# Changing an antibody Fv at its interface with HigB1

The target is the probable endoribonuclease HigB1 from Mycobacterium tuberculosis: MPPPDPAAMGTWKFFRASVDGRPVFKKEFDKLPDQARAALIVLMQRYLVGDLAAGSIKPIRGDILELRWHEANNHFRVLFFRWGQHPVALTAFYKNQQKTPKTKIETALDRQKIWKRAFGDTPPI

The starting antibody Fv is: VH: QVQLVQSGAEVKKPGASVKVSCKASGYTFTDYLINWMRQAPGQGLEWMGWILPKKGRTKYADKFQGRVTFTLDTSISTAYMELSRLRSDDTAVYYCARGDIKTPFELDYWGQGTLVTVSS VL: DVVMTQSPLSLPVTLGQPASISCRSSQSEDSWPIEFFLHWYLQKPGQSPQLLIYKVSNRFSGVPDRFSGSGSGTDFTLKISRVEAEDVGVYYCMQGLNGVSTFGQGTKLEIK

In silico complex, binder last:
Amino acid sequence: MPPPDPAAMGTWKFFRASVDGRPVFKKEFDKLPDQARAALIVLMQRYLVGDLAAGSIKPIRGDILELRWHEANNHFRVLFFRWGQHPVALTAFYKNQQKTPKTKIETALDRQKIWKRAFGDTPPI
Amino acid sequence: QVQLVQSGAEVKKPGASVKVSCKASGYTFTDYLINWMRQAPGQGLEWMGWILPKKGRTKYADKFQGRVTFTLDTSISTAYMELSRLRSDDTAVYYCARGDIKTPFELDYWGQGTLVTVSS
Amino acid sequence: DVVMTQSPLSLPVTLGQPASISCRSSQSEDSWPIEFFLHWYLQKPGQSPQLLIYKVSNRFSGVPDRFSGSGSGTDFTLKISRVEAEDVGVYYCMQGLNGVSTFGQGTKLEIK
Repeated sequence: MPPPDPAAMGTWKFFRASVDGRPVFKKEFDKLPDQARAALIVLMQRYLVGDLAAGSIKPIRGDILELRWHEANNHFRVLFFRWGQHPVALTAFYKNQQKTPKTKIETALDRQKIWKRAFGDTPPI
Repeated sequence: QVQLVQSGAEVKKPGASVKVSCKASGYTFTDYLINWMRQAPGQGLEWMGWILPKKGRTKYADKFQGRVTFTLDTSISTAYMELSRLRSDDTAVYYCARGDIKTPFELDYWGQGTLVTVSS
Repeated sequence: DVVMTQSPLSLPVTLGQPASISCRSSQSEDSWPIEFFLHWYLQKPGQSPQLLIYKVSNRFSGVPDRFSGSGSGTDFTLKISRVEAEDVGVYYCMQGLNGVSTFGQGTKLEIK
């Protein structure tokens, strides 16, 4: 199936387990070095305006996608999924190698399930 | 060097449509979003949305969704904003401004503005 | 929907005196690093707006160093150390976050 009309892109949501839950994604993201945070923010903004360079996003498993940035051998990642028109950022992490660890993928899948239970399978109208 | 030149003032009746042009020069048109804003007399700035010339992707502010359309003619480096079903409270100066794709709301160059007056 | 609240809305200032304008975002700081997206614009009488300060504290090209920006979380401030006649106009803060943008109401600076 083709993706939704790019002109209808929504906004980034940051994972938390419930409406009033702790800002789990934000806390993980804020642990990244300043340069990585700035670069990932640029990619997140470019995702919404629809102008990402090739290789900036990779499918990982199921409908989990990965925003990717690196400097030398330091790899920084955000795992997310599309919740209707909204990208939902699930986890952010540093990795000393290119391959995404199985544990991070499993965390993202678990958080996706938690999100859907708390907020619905699709966003409200 | 960088310039955004807008079309001239317009007078319209309620229920009509208006199309404002914004011609860019002095830079690579497809590397920057074009944002549209308006300012009613004596009022503040209001963001209407943006268009990405490279891909034609648009975002409209919720208030204008369904009434505004952004289009392009990349062959002449020009963006257009069309607002339909005009009301008297659409009377405003309309502005275009560019933003780098990486920093789309650092609006470094603005057009001169286009006064649109909606009256019977 | 994000609301940007400026204070004061009207700011009469004596030439040579300092001026300070505040801007607060209704966006939760726990969800976004707002400091990457907060900008200030100046609209001089009869002119189009112009970029003054980007990303909280960075002066745009040609902006005098008497202008400074600061802030964190959801609270931001624009300061003019000594107001000059050419500083008259309306100052807008703006948050451009998540592919959308919101201006504050504007602060009209006048020489009294």

The site combines a helical stretch of the target, from Ala38 to Val49, with loops carrying Met9, Trp12, Phe14, Gly50 and Asp51. The heavy chain gathers around target Val49 and Asp51, while the light chain covers target Phe14, Ile41 and Gln45. Numbering runs sequentially along each chain and follows no antibody scheme.

All structures and outcomes here are computed, and none has been tested experimentally. Each candidate is built on the running best and compared with it.

## The light-chain loops and their heavy-chain neighbours

Problem: What does light-chain F36Y do to predicted target engagement?

Solution: Probably nothing. Tyrosine keeps phenylalanine's contacts with target Ala38 and Ile41 and adds a hydrogen bond to Arg37. The extra bond brings no evident benefit, so the start remains the running best.

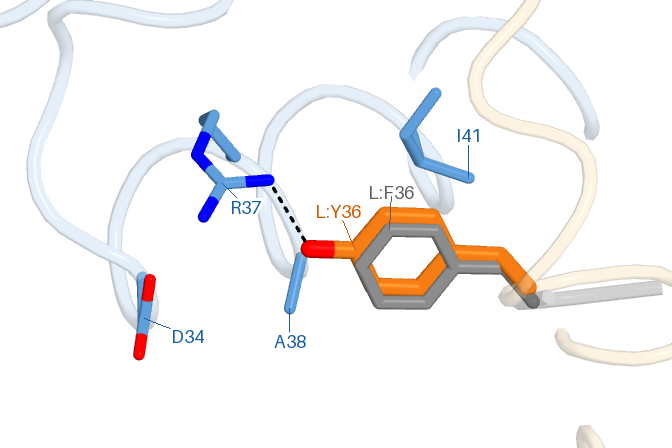
Light-chain F36Y, with the old side chain gray, the new one orange, and target Asp34, Arg37, Ala38 and Ile41 blue. These views use one predicted model apiece and draw its polar contacts as dashes; only those that persist from model to model count as bonds in the text.

Problem: Does the light-chain F36E variant lose predicted affinity?

Solution: No, it is preserved. Glutamate leaves target Ala38 and only grazes Ile41, while heavy-chain CDR-H3 picks up contacts along the helix. The ring seems dispensable here, though the change is not kept.

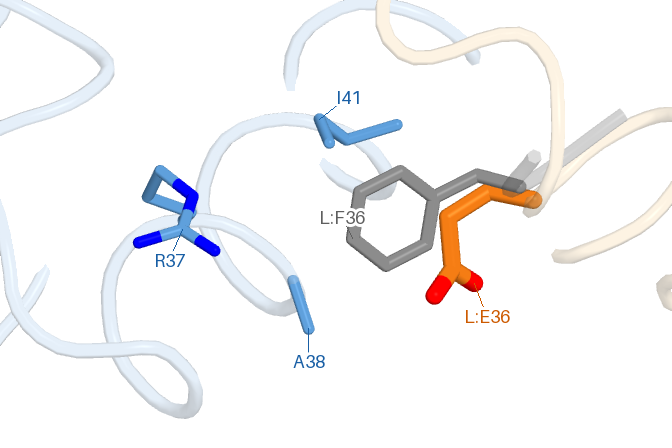
Light-chain F36E beside target Arg37, Ala38 and Ile41.

Problem: Does heavy-chain K54Y/T58V with light-chain G99L improve modelled binding, or is it a liability?

Solution: Neither; it's neutral and is set aside. Heavy-chain Tyr54 still touches target Asp51 but gives up lysine's salt bridge, and heavy-chain Val58 meets target Pro6. Light-chain Leu99 rests against target Met9, Gln45 and Leu48, where glycine offers little contact. Gains and losses may cancel.

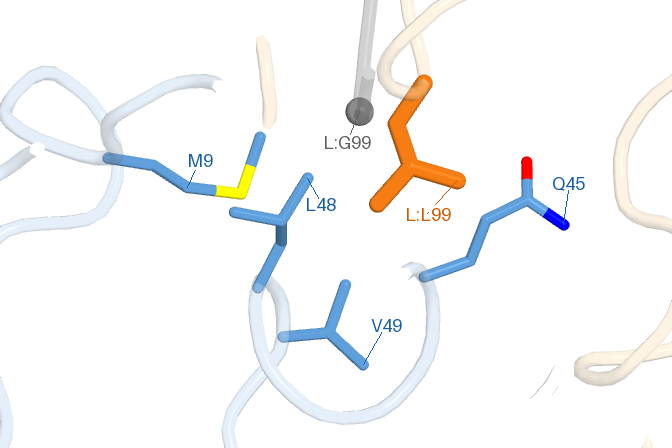
Light-chain G99L among target Met9, Gln45, Leu48 and Val49.

Problem: Tighter or looser predicted binding after light-chain G99A?

Solution: Tighter, and this becomes the running best. Alanine settles against target Leu48, which glycine only skims. Nearby, the light-chain Gly96 backbone gains a hydrogen bond to target Gln45, and heavy-chain Phe105 reaches target Val49. The methyl group plausibly fills a small gap and steadies CDR-L3.

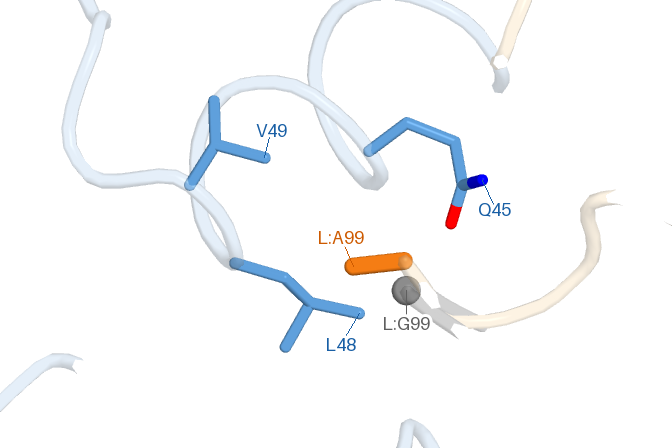
Light-chain G99A beside target Gln45, Leu48 and Val49.

Problem: How is engagement expected to respond to heavy-chain K102V with light-chain L97H/A99V?

Solution: Probably no change, so the running best stands. Heavy-chain Val102 lies against target Val42 and Arg46, making more contact than lysine does. Light-chain Val99 preserves the contact with target Leu48, while light-chain His97 loses leucine's faint touch on target Gln45.

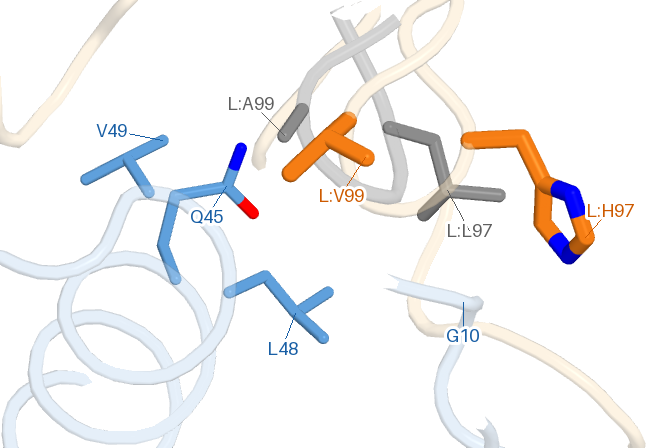
Light-chain L97H/A99V near target Gly10, Gln45, Leu48 and Val49.

Problem: Does heavy-chain K102Y with light-chain D30L/P33Q cost any computed affinity?

Solution: No, it holds level, and the candidate is not kept. Light-chain residue 30 moves from target Pro23 to Phe14. Light-chain Gln33 retains proline's contacts with target Phe14 and Ile41 but leaves Lys26. Heavy-chain Tyr102, like lysine, only brushes the helix.

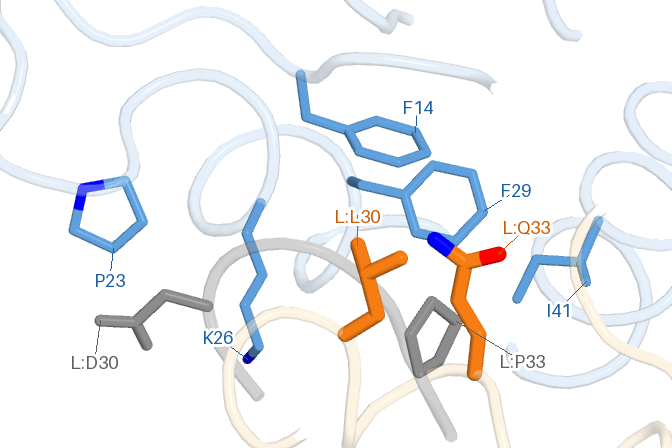
Light-chain D30L/P33Q with target Phe14, Pro23, Lys26 and Ile41.

Problem: Is heavy-chain I101T with light-chain D30N/P33L an improvement or a liability?

Solution: It improves predicted binding, and all three changes are carried forward. Heavy-chain Thr101 hydrogen-bonds to target Asp51, which isoleucine hardly reaches. Light-chain Asn30 shifts from target Pro23 to Phe14, and light-chain Leu33 covers target Phe14 and Ile41 while releasing Lys26. A hydroxyl suits a carboxylate, and leucine suits a hydrophobic patch, but no single change can be given the credit.

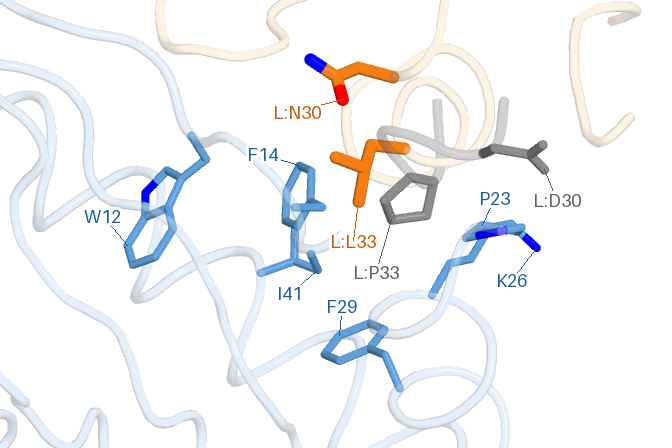
Light-chain D30N/P33L with target Phe14, Pro23, Lys26 and Ile41.

## CDR-H3 and the light-chain loops at the helices

Problem: Is modelled binding tighter or looser after heavy-chain F105Q?

Solution: Probably looser, so the change is dropped. Phenylalanine lies across target Gln45, Arg46 and Val49, whereas glutamine finds no lasting partner. A flexible polar side chain seems a poor substitute for the ring's broad surface.

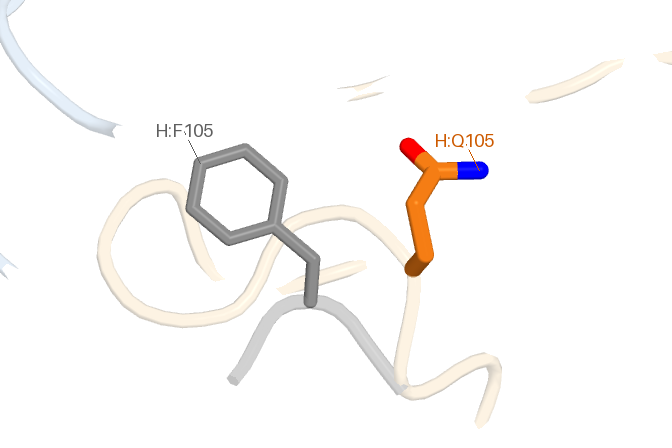
Heavy-chain F105Q, with the old binder laid onto the new pose and no target residue near enough to draw.

Problem: What is the predicted consequence of heavy-chain T101M with light-chain F37T/G96Y?

Solution: Probably unchanged engagement, leaving the running best in place. Heavy-chain Met101 touches target Arg46 and Asp51 but lacks threonine's hydrogen bond. Light-chain Thr37 loses the ring's contacts with target Ile41 and Gln45, and light-chain Tyr96 loses the backbone bond to Gln45. The contacts do not clearly explain why these losses are tolerated.

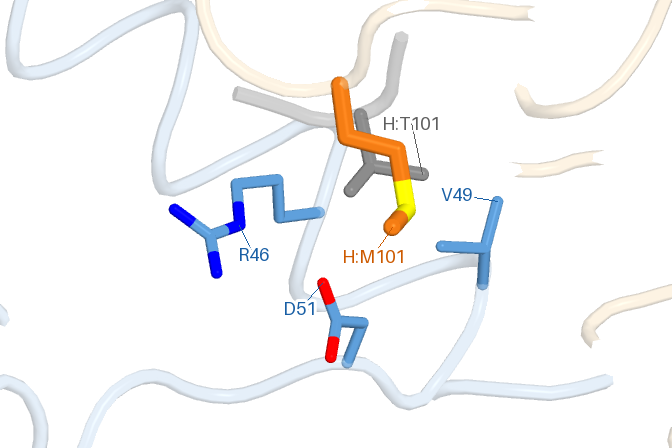
Heavy-chain T101M beside target Arg46, Val49 and Asp51.

Problem: Is the light-chain W32E variant expected to lose affinity?

Solution: Yes, and tryptophan stays. Its ring spans target Phe14, Lys26 and Phe29, while glutamate holds only Lys26, forming a salt bridge. That charge pair apparently cannot repay the loss of packing against two aromatic residues.

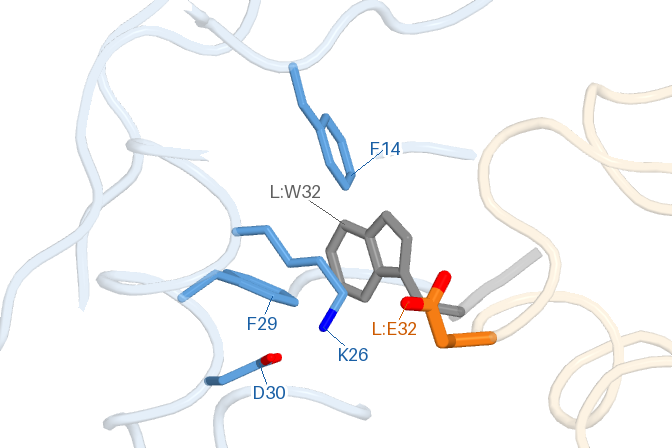
Light-chain W32E with target Phe14, Lys26, Phe29 and Asp30.

## CDR-H2 and the surface around target Gln45

Problem: Does heavy-chain R57Y help predicted binding, or hurt it?

Solution: Neither, so arginine stays. Tyrosine exchanges contacts with target Pro6 and Val49 for Pro4, Asp5 and Gly50. The target's N-terminal loop may accommodate several comparable arrangements.

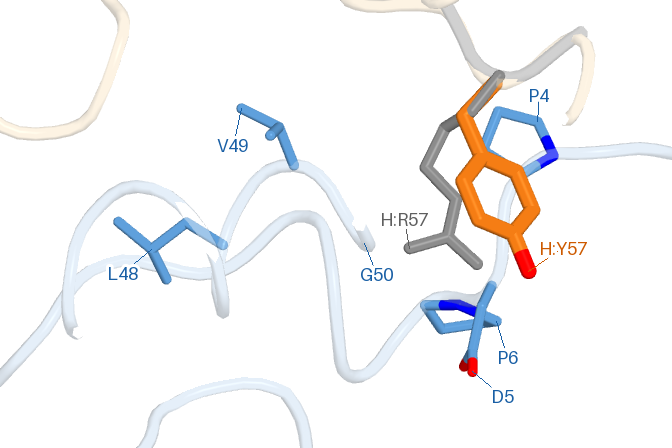
Heavy-chain R57Y near target Pro4, Asp5, Pro6, Val49 and Gly50.

Problem: Tighter or looser computed binding after light-chain L97Q?

Solution: Neither, really, and the change is not kept. Leucine and glutamine both just graze target Gln45, which may be why polarity matters little here.

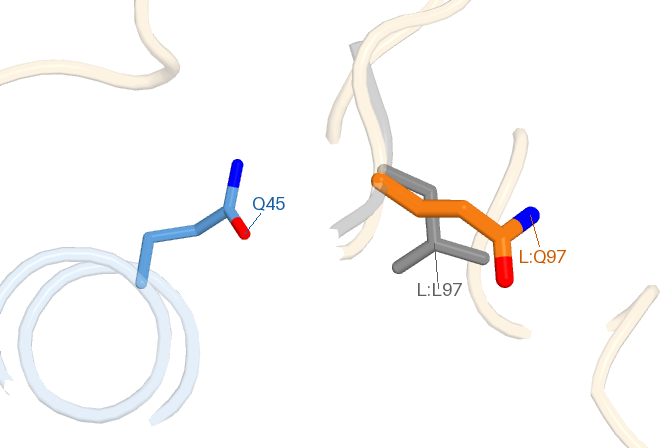
Light-chain L97Q beside target Gln45.

Problem: What happens to modelled engagement with heavy-chain K54R and light-chain F36Y/G96N?

Solution: Probably nothing, and the running best holds. Heavy-chain Arg54 preserves the positive charge and the salt bridge to target Asp51. Light-chain Asn96 keeps the backbone bond to target Gln45, while light-chain Tyr36 adds a hydrogen bond to target Arg37. The existing chemistry is largely conserved.

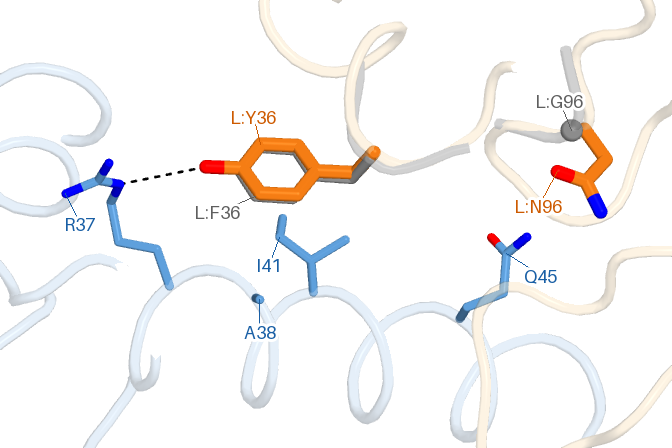
Light-chain F36Y/G96N along target Arg37, Ala38, Ile41 and Gln45.

Problem: Does the candidate with heavy-chain K54Y/F105T and light-chain L97T lose affinity?

Solution: Yes, predicted affinity falls, and it is discarded. Heavy-chain Tyr54 forfeits the salt bridge to target Asp51, and heavy-chain Thr105 loses the ring's hold on target Gln45, Arg46 and Val49. Light-chain residue 97 remains marginal. The heavy-chain F105Q result points toward the missing ring, although this combination cannot isolate it.

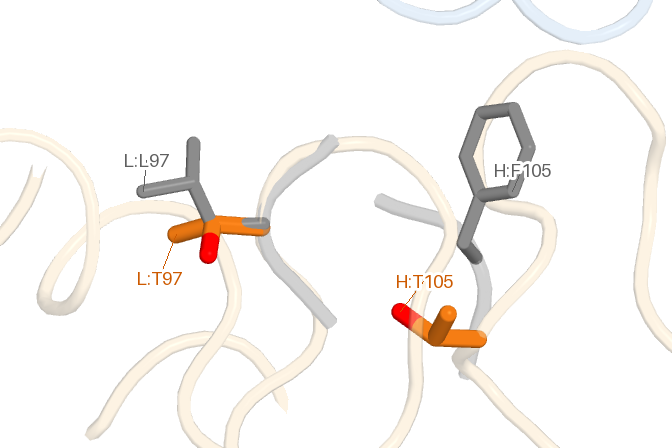
Heavy-chain F105T and light-chain L97T, with the old binder laid onto the new pose and no target residue near enough to draw.

Problem: Does heavy-chain L52W with light-chain W32Y/N98W improve predicted binding, or is it a liability?

Solution: It's a severe liability and is dropped. Heavy-chain Trp52 extends from target Asp51 onto Val49 and Gly50. Light-chain Trp98 keeps asparagine's contacts and spreads onto target Trp12, Phe14 and Met44. However, light-chain Tyr32 no longer reaches target Phe29, and heavy-chain Lys54 loses its salt bridge. The added bulk may disturb the wider fit, but the blame cannot be assigned to one change.

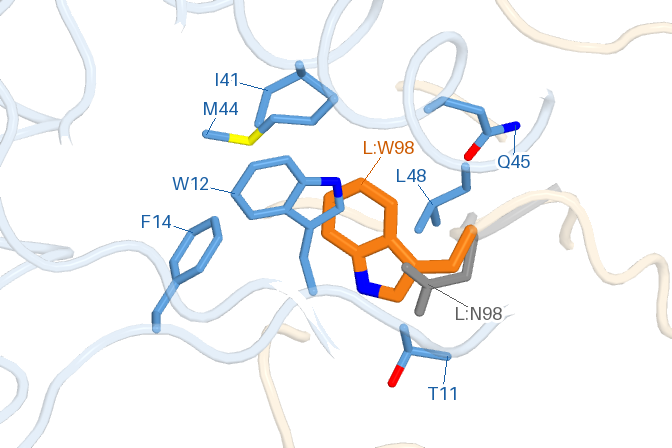
Light-chain N98W among target Thr11, Trp12, Phe14, Met44, Gln45 and Leu48.

## The flanks at target Gly50 and Ala38

Problem: Is binding expected to be tighter or looser after heavy-chain K55T?

Solution: Neither, really, so lysine stays. It rests on target Gly50 and hydrogen-bonds to its backbone, while the shorter threonine scarcely reaches it. That bond appears dispensable, or is offset by new contacts along the helix.

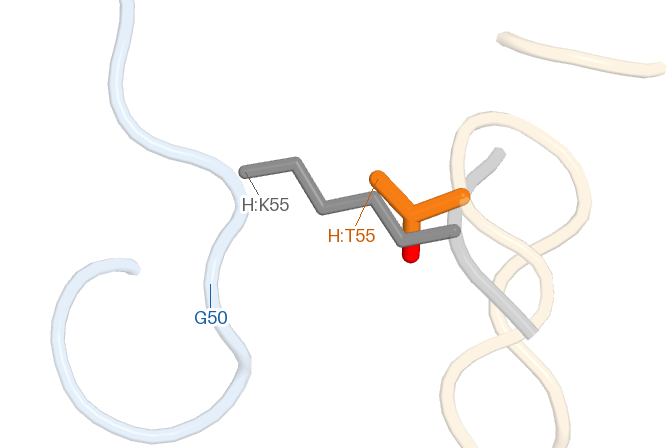
Heavy-chain K55T beside target Gly50.

Problem: What does light-chain F36Y do to predicted engagement on the present running best?

Solution: Probably slightly stronger engagement, and the change is kept. Both rings lie against target Ala38 and Ile41, and this time tyrosine makes no hydrogen bond to Arg37. Light-chain Ala99 gains contact with target Gln45, but the local contacts do not explain the edge. Since the same change is neutral on the starting design, its value seems to depend on context.

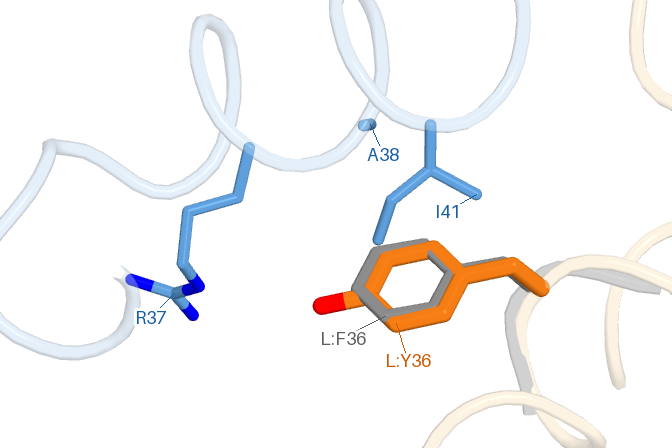
Light-chain F36Y beside target Arg37, Ala38 and Ile41.

## The whole interface

The overall best carries heavy-chain I101T and light-chain D30N/P33L/F36Y/G99A. It is predicted to bind far better than the start, and its interface is modelled with confidence.

Its sequence is: VH: QVQLVQSGAEVKKPGASVKVSCKASGYTFTDYLINWMRQAPGQGLEWMGWILPKKGRTKYADKFQGRVTFTLDTSISTAYMELSRLRSDDTAVYYCARGDTKTPFELDYWGQGTLVTVSS VL: DVVMTQSPLSLPVTLGQPASISCRSSQSENSWLIEYFLHWYLQKPGQSPQLLIYKVSNRFSGVPDRFSGSGSGTDFTLKISRVEAEDVGVYYCMQGLNAVSTFGQGTKLEIK

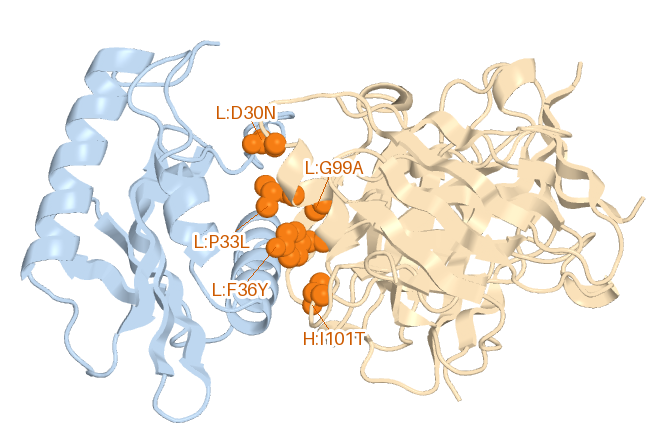
The final complex, with the target pale blue, the binder pale orange and side chains that differ from the start as orange spheres.

On the light chain, the predictions favor a broad aromatic ring at Trp32, spanning target Phe14, Lys26 and Phe29. They also favor alanine over glycine at light-chain position 99, beside target Gln45 and Leu48, where the CDR-L3 backbone supplies hydrogen bonds to Gln45. Light-chain Leu33 and Tyr36 cover target Ile41, though the preference for tyrosine is slight and conditional.

On the heavy chain, they favor the ring of Phe105 across target Gln45, Arg46 and Val49. Target Asp51 is met by a positive charge at heavy-chain position 54 and a hydroxyl at heavy-chain position 101. Each can be lost in a neutral combination, and the threonine's benefit is seen only together with light-chain D30N/P33L. Heavy-chain positions 55, 57 and 102 and light-chain position 97 appear tolerant.

The predictions argue against an acidic residue at light-chain position 32, smaller polar residues at heavy-chain position 105, and combining heavy-chain L52W with light-chain W32Y/N98W. They favor keeping the two aromatic anchors and making modest changes around them.